# Side-chain substitutions in a nanobody directed at a ribosome hibernation promoting factor

A site made largely of loops poses a particular chemical problem: much of what it offers is polar backbone, and a binder must replace the water around these groups while also fitting the hydrophobic side chains between them. The target here is a ribosome hibernation promoting factor from an unclassified Planctomycetota bacterium, possibly one domain of it, and the binder is a nanobody (VHH). All structures and effects described come from computation, with no experimental measurement.

Target sequence: MNLQLTCRYGELSDAVREYATRKAERLERRFDGIHGVEMILGVEGGKPKVEIIVSAVRGQKCVAGVTHEDLFGAIDLVVDKIDRQLKRLKDRLHEHHGKRPEPPAQTEE

Starting nanobody: QVQLQESGGGLVQPGGSLRLSCAASGSVSSINAEGWYRQPPGKQREWVATIPNNGRTQYADSVKGRFAISRDNAKNTVYLQMNDLKPEDTAVYYCNAVLVRGISWGQGTQVTVSS

In silico complex, binder last:
Amino acid sequence: MNLQLTCRYGELSDAVREYATRKAERLERRFDGIHGVEMILGVEGGKPKVEIIVSAVRGQKCVAGVTHEDLFGAIDLVVDKIDRQLKRLKDRLHEHHGKRPEPPAQTEE
Amino acid sequence: QVQLQESGGGLVQPGGSLRLSCAASGSVSSINAEGWYRQPPGKQREWVATIPNNGRTQYADSVKGRFAISRDNAKNTVYLQMNDLKPEDTAVYYCNAVLVRGISWGQGTQVTVSS
């Protein structure tokens, strides 16, 4: 898995890097077909903001962002959002239909 | 643990200028961003400006072009230069610091723009 951590406010502390890495690796363990994970850590409106972009099989992407009072809290919430999107994508890919139902969510904030 | 101390508030005429200071102490290396909020009389606290560690400043639309945030890293002090002040800028101004866990706040300093 290709993991990219981008910090838009400065340098990531070792603790934050380790936490974000563990959360991203959990996504890989739960879902086959992840090609890459980008996590962007920043500040918006004076609060921590975390965005995730997951690149998956068949050109699919899952995107989510959250703003939270706590950086670790923002990481937790945004990973939960991505996990739900990946679960829906996995369910749709297991359907053996020649037609597609509603497309998977590509951006969620 | 980070402690924040504001100073520089006061009474100023419309069109005037004022500079607020926010000195940080304690675990200052844990700060990811610093900034200012304000609470006008009878209103909710609102965001004003932020300076992240990388210096890429951000401003609320209501203060762009009039306010400038800056930091002196040697003094662990953040400044808010307020120019062309209006009665609407009257508020208690709070300094804050965004940490890995939570946000630390100062006690506030009153800014009054006489109408």

Residues are numbered sequentially along each chain, without an antibody numbering scheme. In the starting model, the nanobody's CDR1 and CDR2 meet the target's R8–Y9 loop and strand residue V43, while framework residues Y37 and W47 meet target G45. CDR3 reaches target V16, P48 and D70–F72. Each mutant is made from, and compared with, the current lead, which is initially the starting nanobody.

## 1. N53→V

N53→V in CDR2 ranks worse. In the lead, N53 forms a backbone-to-backbone hydrogen bond with target Y9. Valine could in principle keep this bond, but its β-branched side chain may suit the loop's conformation poorly. The mutant has no reliable pose against which to check this, and it is set aside.

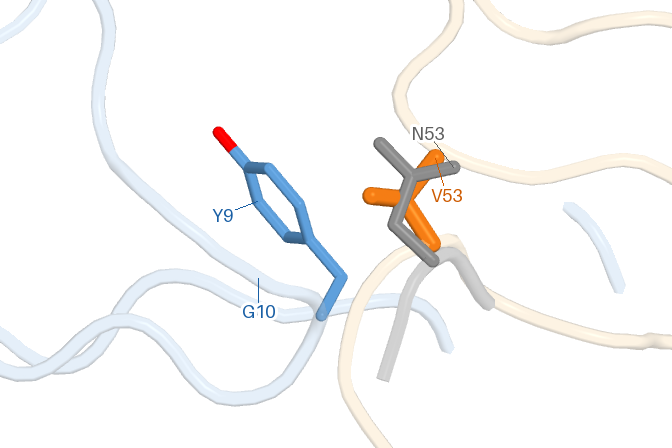
N53→V overlaid on the earlier design's pose near target Y9 and G10, with the old side chain gray, the new one orange and target residues blue. The close-ups each come from a single predicted structure, whose polar contacts are dashed; the discussion ignores those that don't recur across predictions.

## 2. Q58→M

Computed binding goes down with Q58→M in CDR2. The glutamine hydrogen-bonds to the backbone of target V43. Methionine is similar in length but has no amide, so the likely cost is an unpartnered polar group on the target strand. The mutant cannot be placed with confidence, and Q58 stays.

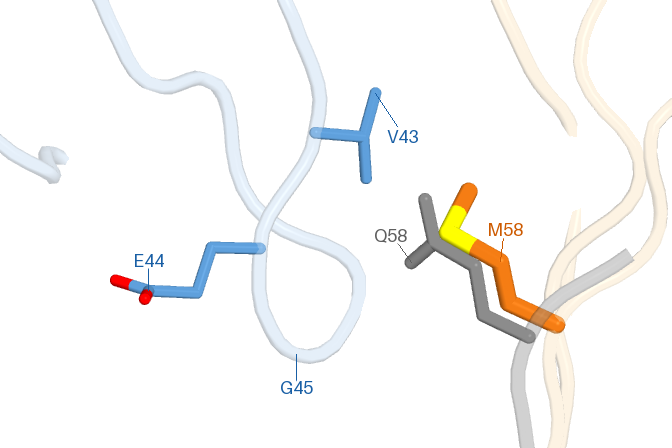
Q58→M beside target V43, E44 and G45.

## 3. N32→D

N32→D in CDR1 is predicted to be strongly deleterious. N32 rests against target Y9, and aspartate preserves its shape while adding a negative charge. A carboxylate is costly to strip of water, and an aromatic ring offers little in return. This explanation is an inference, since the mutant's binding mode is uncertain.

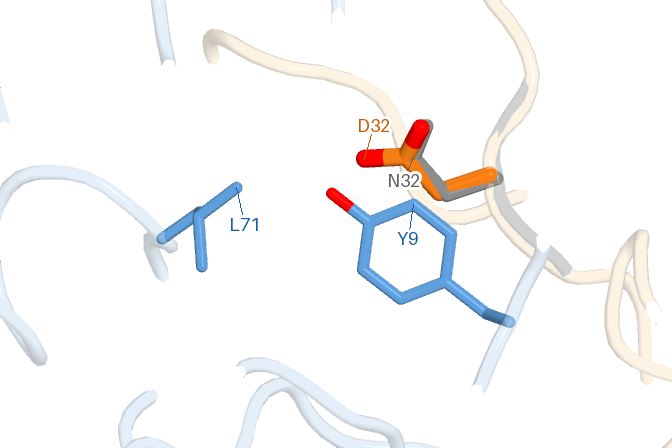
N32→D overlaid on the earlier design's pose, with target Y9 and L71.

## 4. T50→L and N54→Q

The CDR2 pair T50→L and N54→Q ranks far worse. T50 only grazes target V43 and G46, whereas N54 hydrogen-bonds to the backbones of target R8 and Y9 and lies against Y9. An extra methylene could displace the amide, or leucine could crowd the interface. No dependable pose emerges, and the two effects cannot be separated.

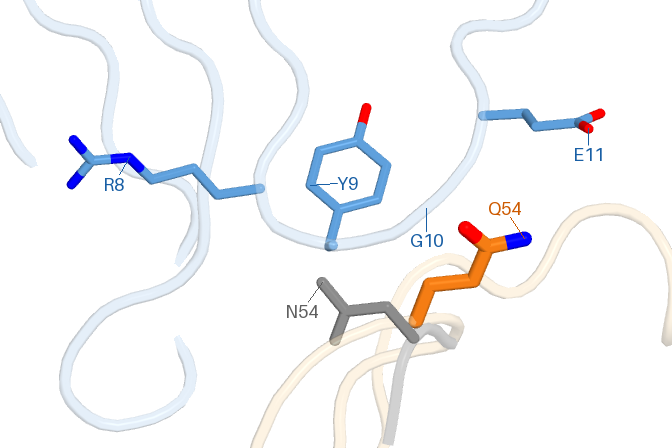
N54→Q overlaid on the earlier design's pose, with target R8, Y9, G10 and E11.

## 5. N54→R and R101→W

Combining N54→R in CDR2 with R101→W in CDR3 is expected to reduce affinity. The first removes the short amide beside the backbone of target R8 and brings a positive charge near that arginine. The second removes the side chain that lies along target D70 and F72 and forms a salt bridge with D70. Either could be responsible, and the mutant's placement is unresolved.

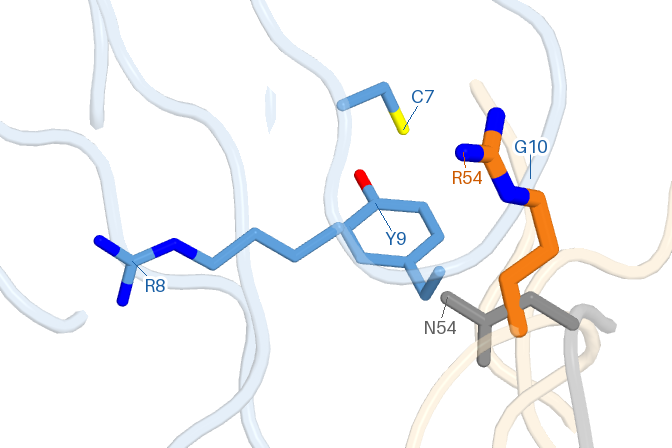
N54→R beside target C7, R8, Y9 and G10.

## 6. N53→S and N54→P

The mutant carrying N53→S and N54→P is predicted to bind much worse. Both CDR2 asparagines make main-chain hydrogen bonds with target Y9. Proline lacks a backbone NH, restricts the loop and cannot reproduce the N54 bond to target R8. It is therefore the likelier cause, although it is not tested alone and the mutant yields no trustworthy pose.

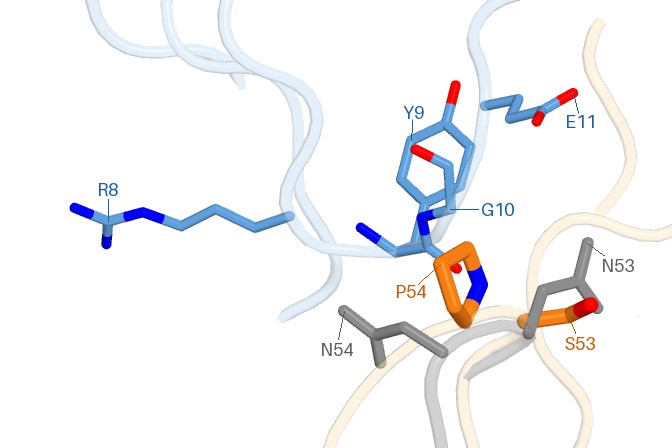
N53→S and N54→P overlaid on the earlier design's pose, with target R8, Y9, G10 and E11.

## 7. V100→E

Computed binding goes up sharply with V100→E in CDR3. Valine touches target V16 and F72 and shares a backbone hydrogen bond with L71. Glutamate keeps the V16 contact and the L71 bond, gives up F72 and adds a hydrogen bond to target S13. The position apparently rewards a polar tip that can reach the serine while the carbon stem still covers V16. This mutant becomes the current lead.

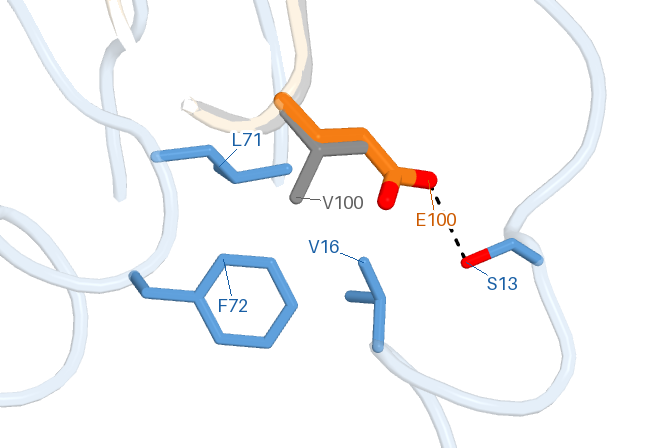
V100→E among target S13, V16, L71 and F72.

## 8. N53→S

On its own, N53→S is predicted to be neutral. Serine preserves the main-chain bond with target Y9 and adds another hydrogen bond to the Y9 backbone, perhaps gaining no more than it loses in bonds to water. Its tolerance here also points toward proline as the problem in mutant 6. The lead keeps N53.

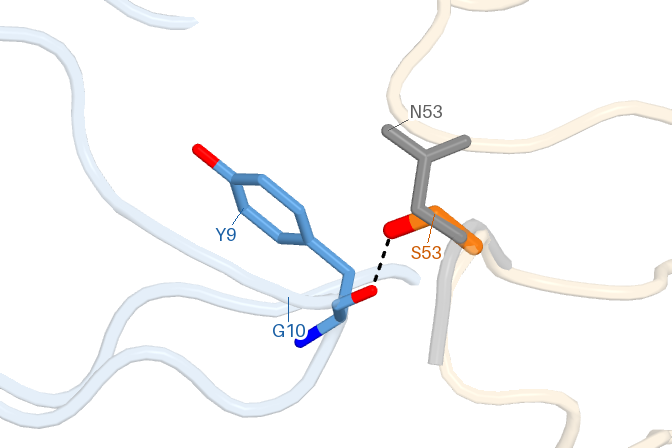
N53→S beside target Y9 and G10.

## 9. N32→D and E100→N

Together, N32→D and E100→N rank far worse. One places a charge where CDR1 meets target Y9, and the other shortens and neutralizes the CDR3 side chain that reaches target S13. The resulting complex is too uncertain to interpret. Because N32→D alone is strongly unfavorable in mutant 3, this result says little about asparagine at position 100.

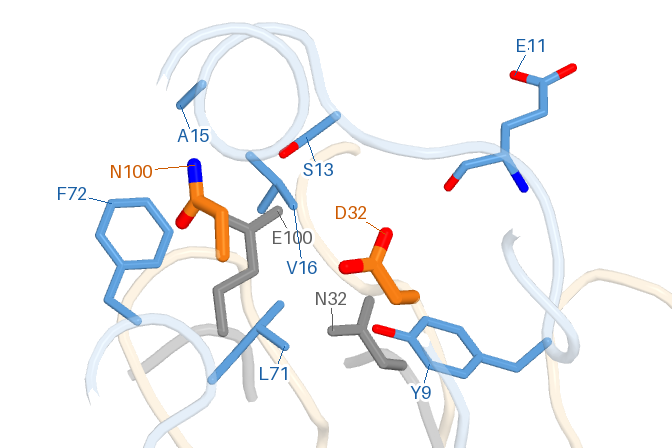
N32→D and E100→N, with target Y9, E11, S13, A15, V16, L71 and F72.

## 10. N32→W and R101→V

N32→W with R101→V is predicted to bind worse. Tryptophan extends the CDR1 contact from target Y9 to C7, L12, V43 and L71, but valine loses the D70 salt bridge and scarcely reaches F72.

CDR2 also rearranges. N53 and N54 lose their main-chain bonds with target Y9, and N54 loses its bond to R8. In exchange, N53 lies against Y9 and bonds differently to its backbone, and Q58 gains a bond to the target G45 backbone. The added hydrophobic contact seems not to offset the losses, though neither substitution can be blamed individually.

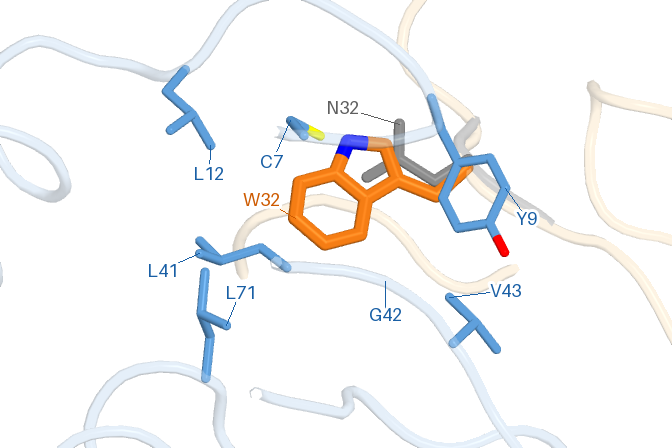
N32→W, with the old binder overlaid on the new pose, among target C7, Y9, L12, L41, G42, V43 and L71.

## 11. G102→R

G102→R in CDR3 is expected to enhance affinity. The glycine's backbone hydrogen bond to target D70 gives way to only a marginal contact between arginine and target E69, so the contacts do not explain the gain. General attraction to the acidic E69–D70 pair is plausible, but no new salt bridge appears. R102 is carried forward.

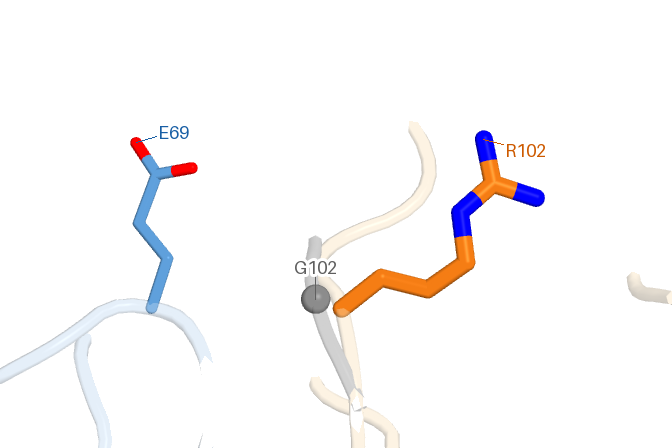
G102→R near target E69.

## 12. P52→L and N53→S

The CDR2 combination P52→L and N53→S ranks better. Proline touches only target Y9, whereas leucine spans Y9 and V43, joining two hydrophobic surfaces. At position 53, the main-chain bond is exchanged for a serine hydrogen bond to the Y9 backbone. Since N53→S is neutral on an earlier lead, leucine probably supplies the gain, although the two may cooperate. Both enter the current lead.

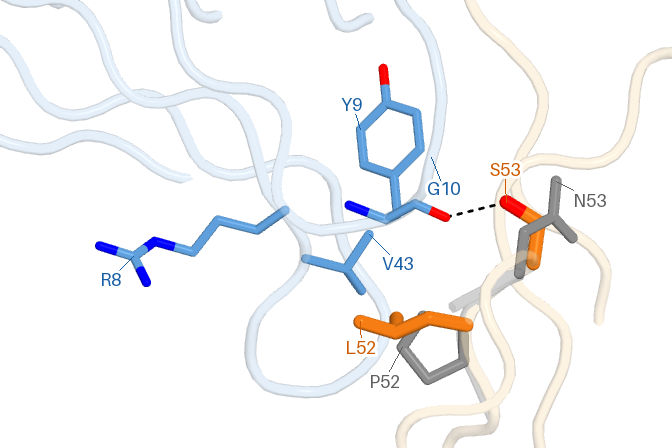
P52→L and N53→S, with target R8, Y9, G10 and V43.

## 13. L52→I

Computed binding goes down with L52→I. Isoleucine still touches target Y9 but no longer reaches V43, and nearby N54 loses both its packing and its main-chain bond with Y9. The two side chains are isomers, which suggests that shape matters here: branching closer to the backbone appears to unsettle CDR2.

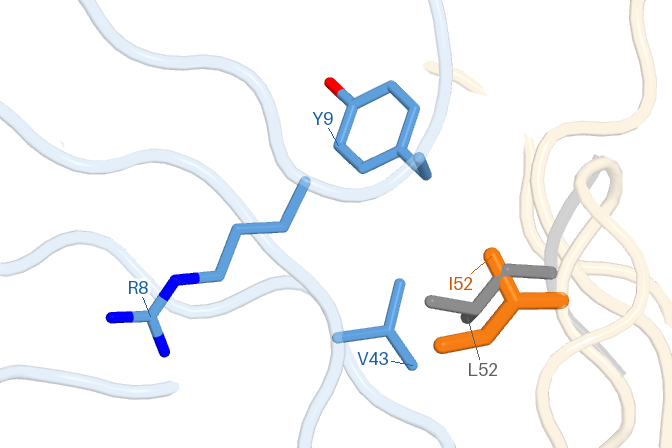
L52→I beside target R8, Y9 and V43.

## 14. L52→Y

L52→Y is expected to reduce affinity greatly. The space that leucine fills between target Y9 and V43 may be too confined for a rigid ring with a polar hydroxyl. No convincing pose is available to confirm a clash. Leucine remains in the lead.

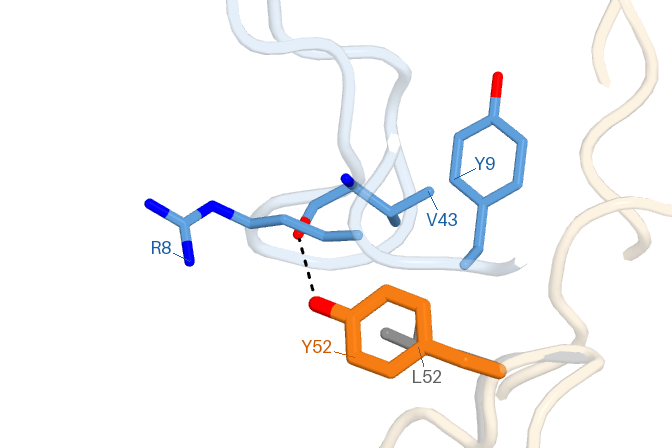
L52→Y beside target R8, Y9 and V43.

## 15. N54→Y and R101→W

N54→Y with R101→W is predicted to be highly deleterious. Y54 lies across target R8, Y9 and G10 but makes neither of the asparagine's hydrogen bonds, and L52 loses contact with Y9. In this lead R101 rests only on target F72, a contact that tryptophan retains, and E100 gains a bond to the target S13 backbone. The visible damage thus centers on CDR2, but a contribution from W101 cannot be excluded.

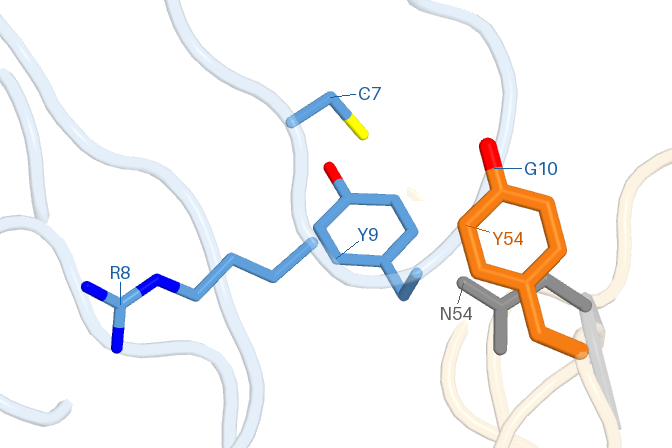
N54→Y beside target C7, R8, Y9 and G10.

## 16. R101→Y

The single substitution R101→Y ranks worse. Arginine lies against target F72, whereas tyrosine leaves that ring and merely skims E69 and D70. A flexible, positively charged side chain probably suits an aromatic surface bordered by acidic residues better than a neutral ring does. The lead retains R101.

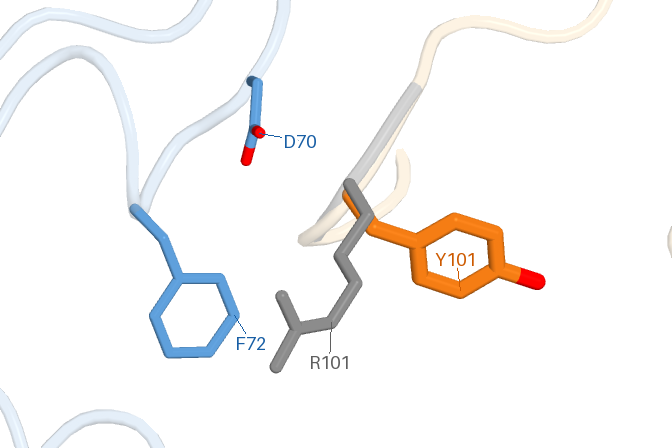
R101→Y near target D70 and F72.

## 17. S53→G and E100→D

The mutant with S53→G and E100→D is predicted to bind better. Glycine restores the backbone-to-backbone bond with target Y9 in place of the serine's bond. Aspartate keeps the S13 and L71 hydrogen bonds and the V16 contact, but not the F72 contact that E100 makes in this lead. Glycine may relax the CDR2 loop, and the shorter acid has less mobility to lose on binding. Credit cannot be divided, and both are carried forward.

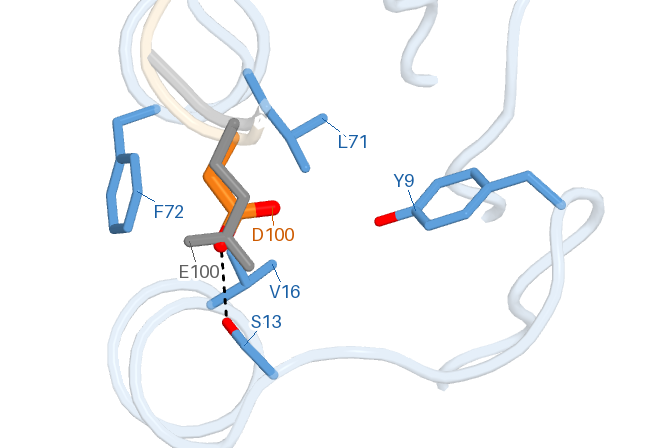
E100→D, with target Y9, S13, V16, L71 and F72.

## 18. R56→K

R56→K in CDR2 leaves computed binding essentially unchanged. Arginine makes only glancing contact with target R8, and lysine has no persistent target contact. This is consistent with a peripheral position that tolerates a change preserving the charge. The lead keeps R56.

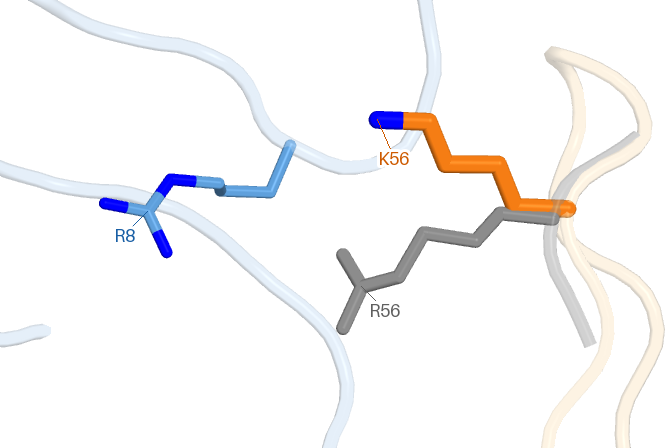
R56→K near target R8.

## Final design and requirements of the site

The best design overall is mutant 17, which ranks far better than the starting nanobody and has a confidently predicted interface. Its net substitutions are P52→L, N53→G, V100→D and G102→R.

Final nanobody: QVQLQESGGGLVQPGGSLRLSCAASGSVSSINAEGWYRQPPGKQREWVATILGNGRTQYADSVKGRFAISRDNAKNTVYLQMNDLKPEDTAVYYCNAVLDRRISWGQGTQVTVSS

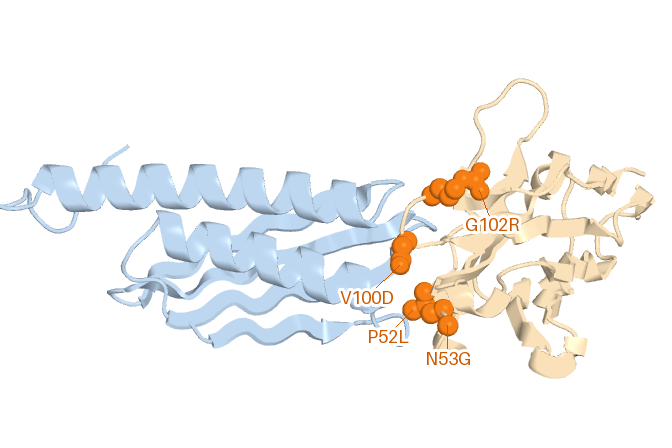
The final complex, with the target pale blue, the nanobody pale orange and side chains that differ from the start shown as orange spheres.

At the target's R8–Y9 loop, the predictions favor close backbone pairing, with a small residue at nanobody position 53 and asparagine at 54. Every mutant that replaces N54 ranks lower, although each also carries a second substitution. Leucine at 52 bridges target Y9 and V43, and neutral N32 lies against Y9. Along target V43–G45, Q58 and Y37 supply hydrogen bonds to the backbone, while A33 and W47 provide packing.

In CDR3, the predictions favor an acidic side chain at 100 that bonds to target S13 while touching V16, with its backbone paired to L71. They also favor arginine at 101, against target F72, and at 102, near E69, though the basis for the latter is unclear. Hydrophobic V98 covers target P48, and I103 rests on K47 and E69.

The substitutions to avoid on this evidence are aspartate at 32, isoleucine or tyrosine at 52, valine at 53, methionine at 58 and tyrosine at 101. More broadly, the predictions favor well-fitted side chains that preserve hydrogen bonding to the target backbone over large aromatics that simply add surface.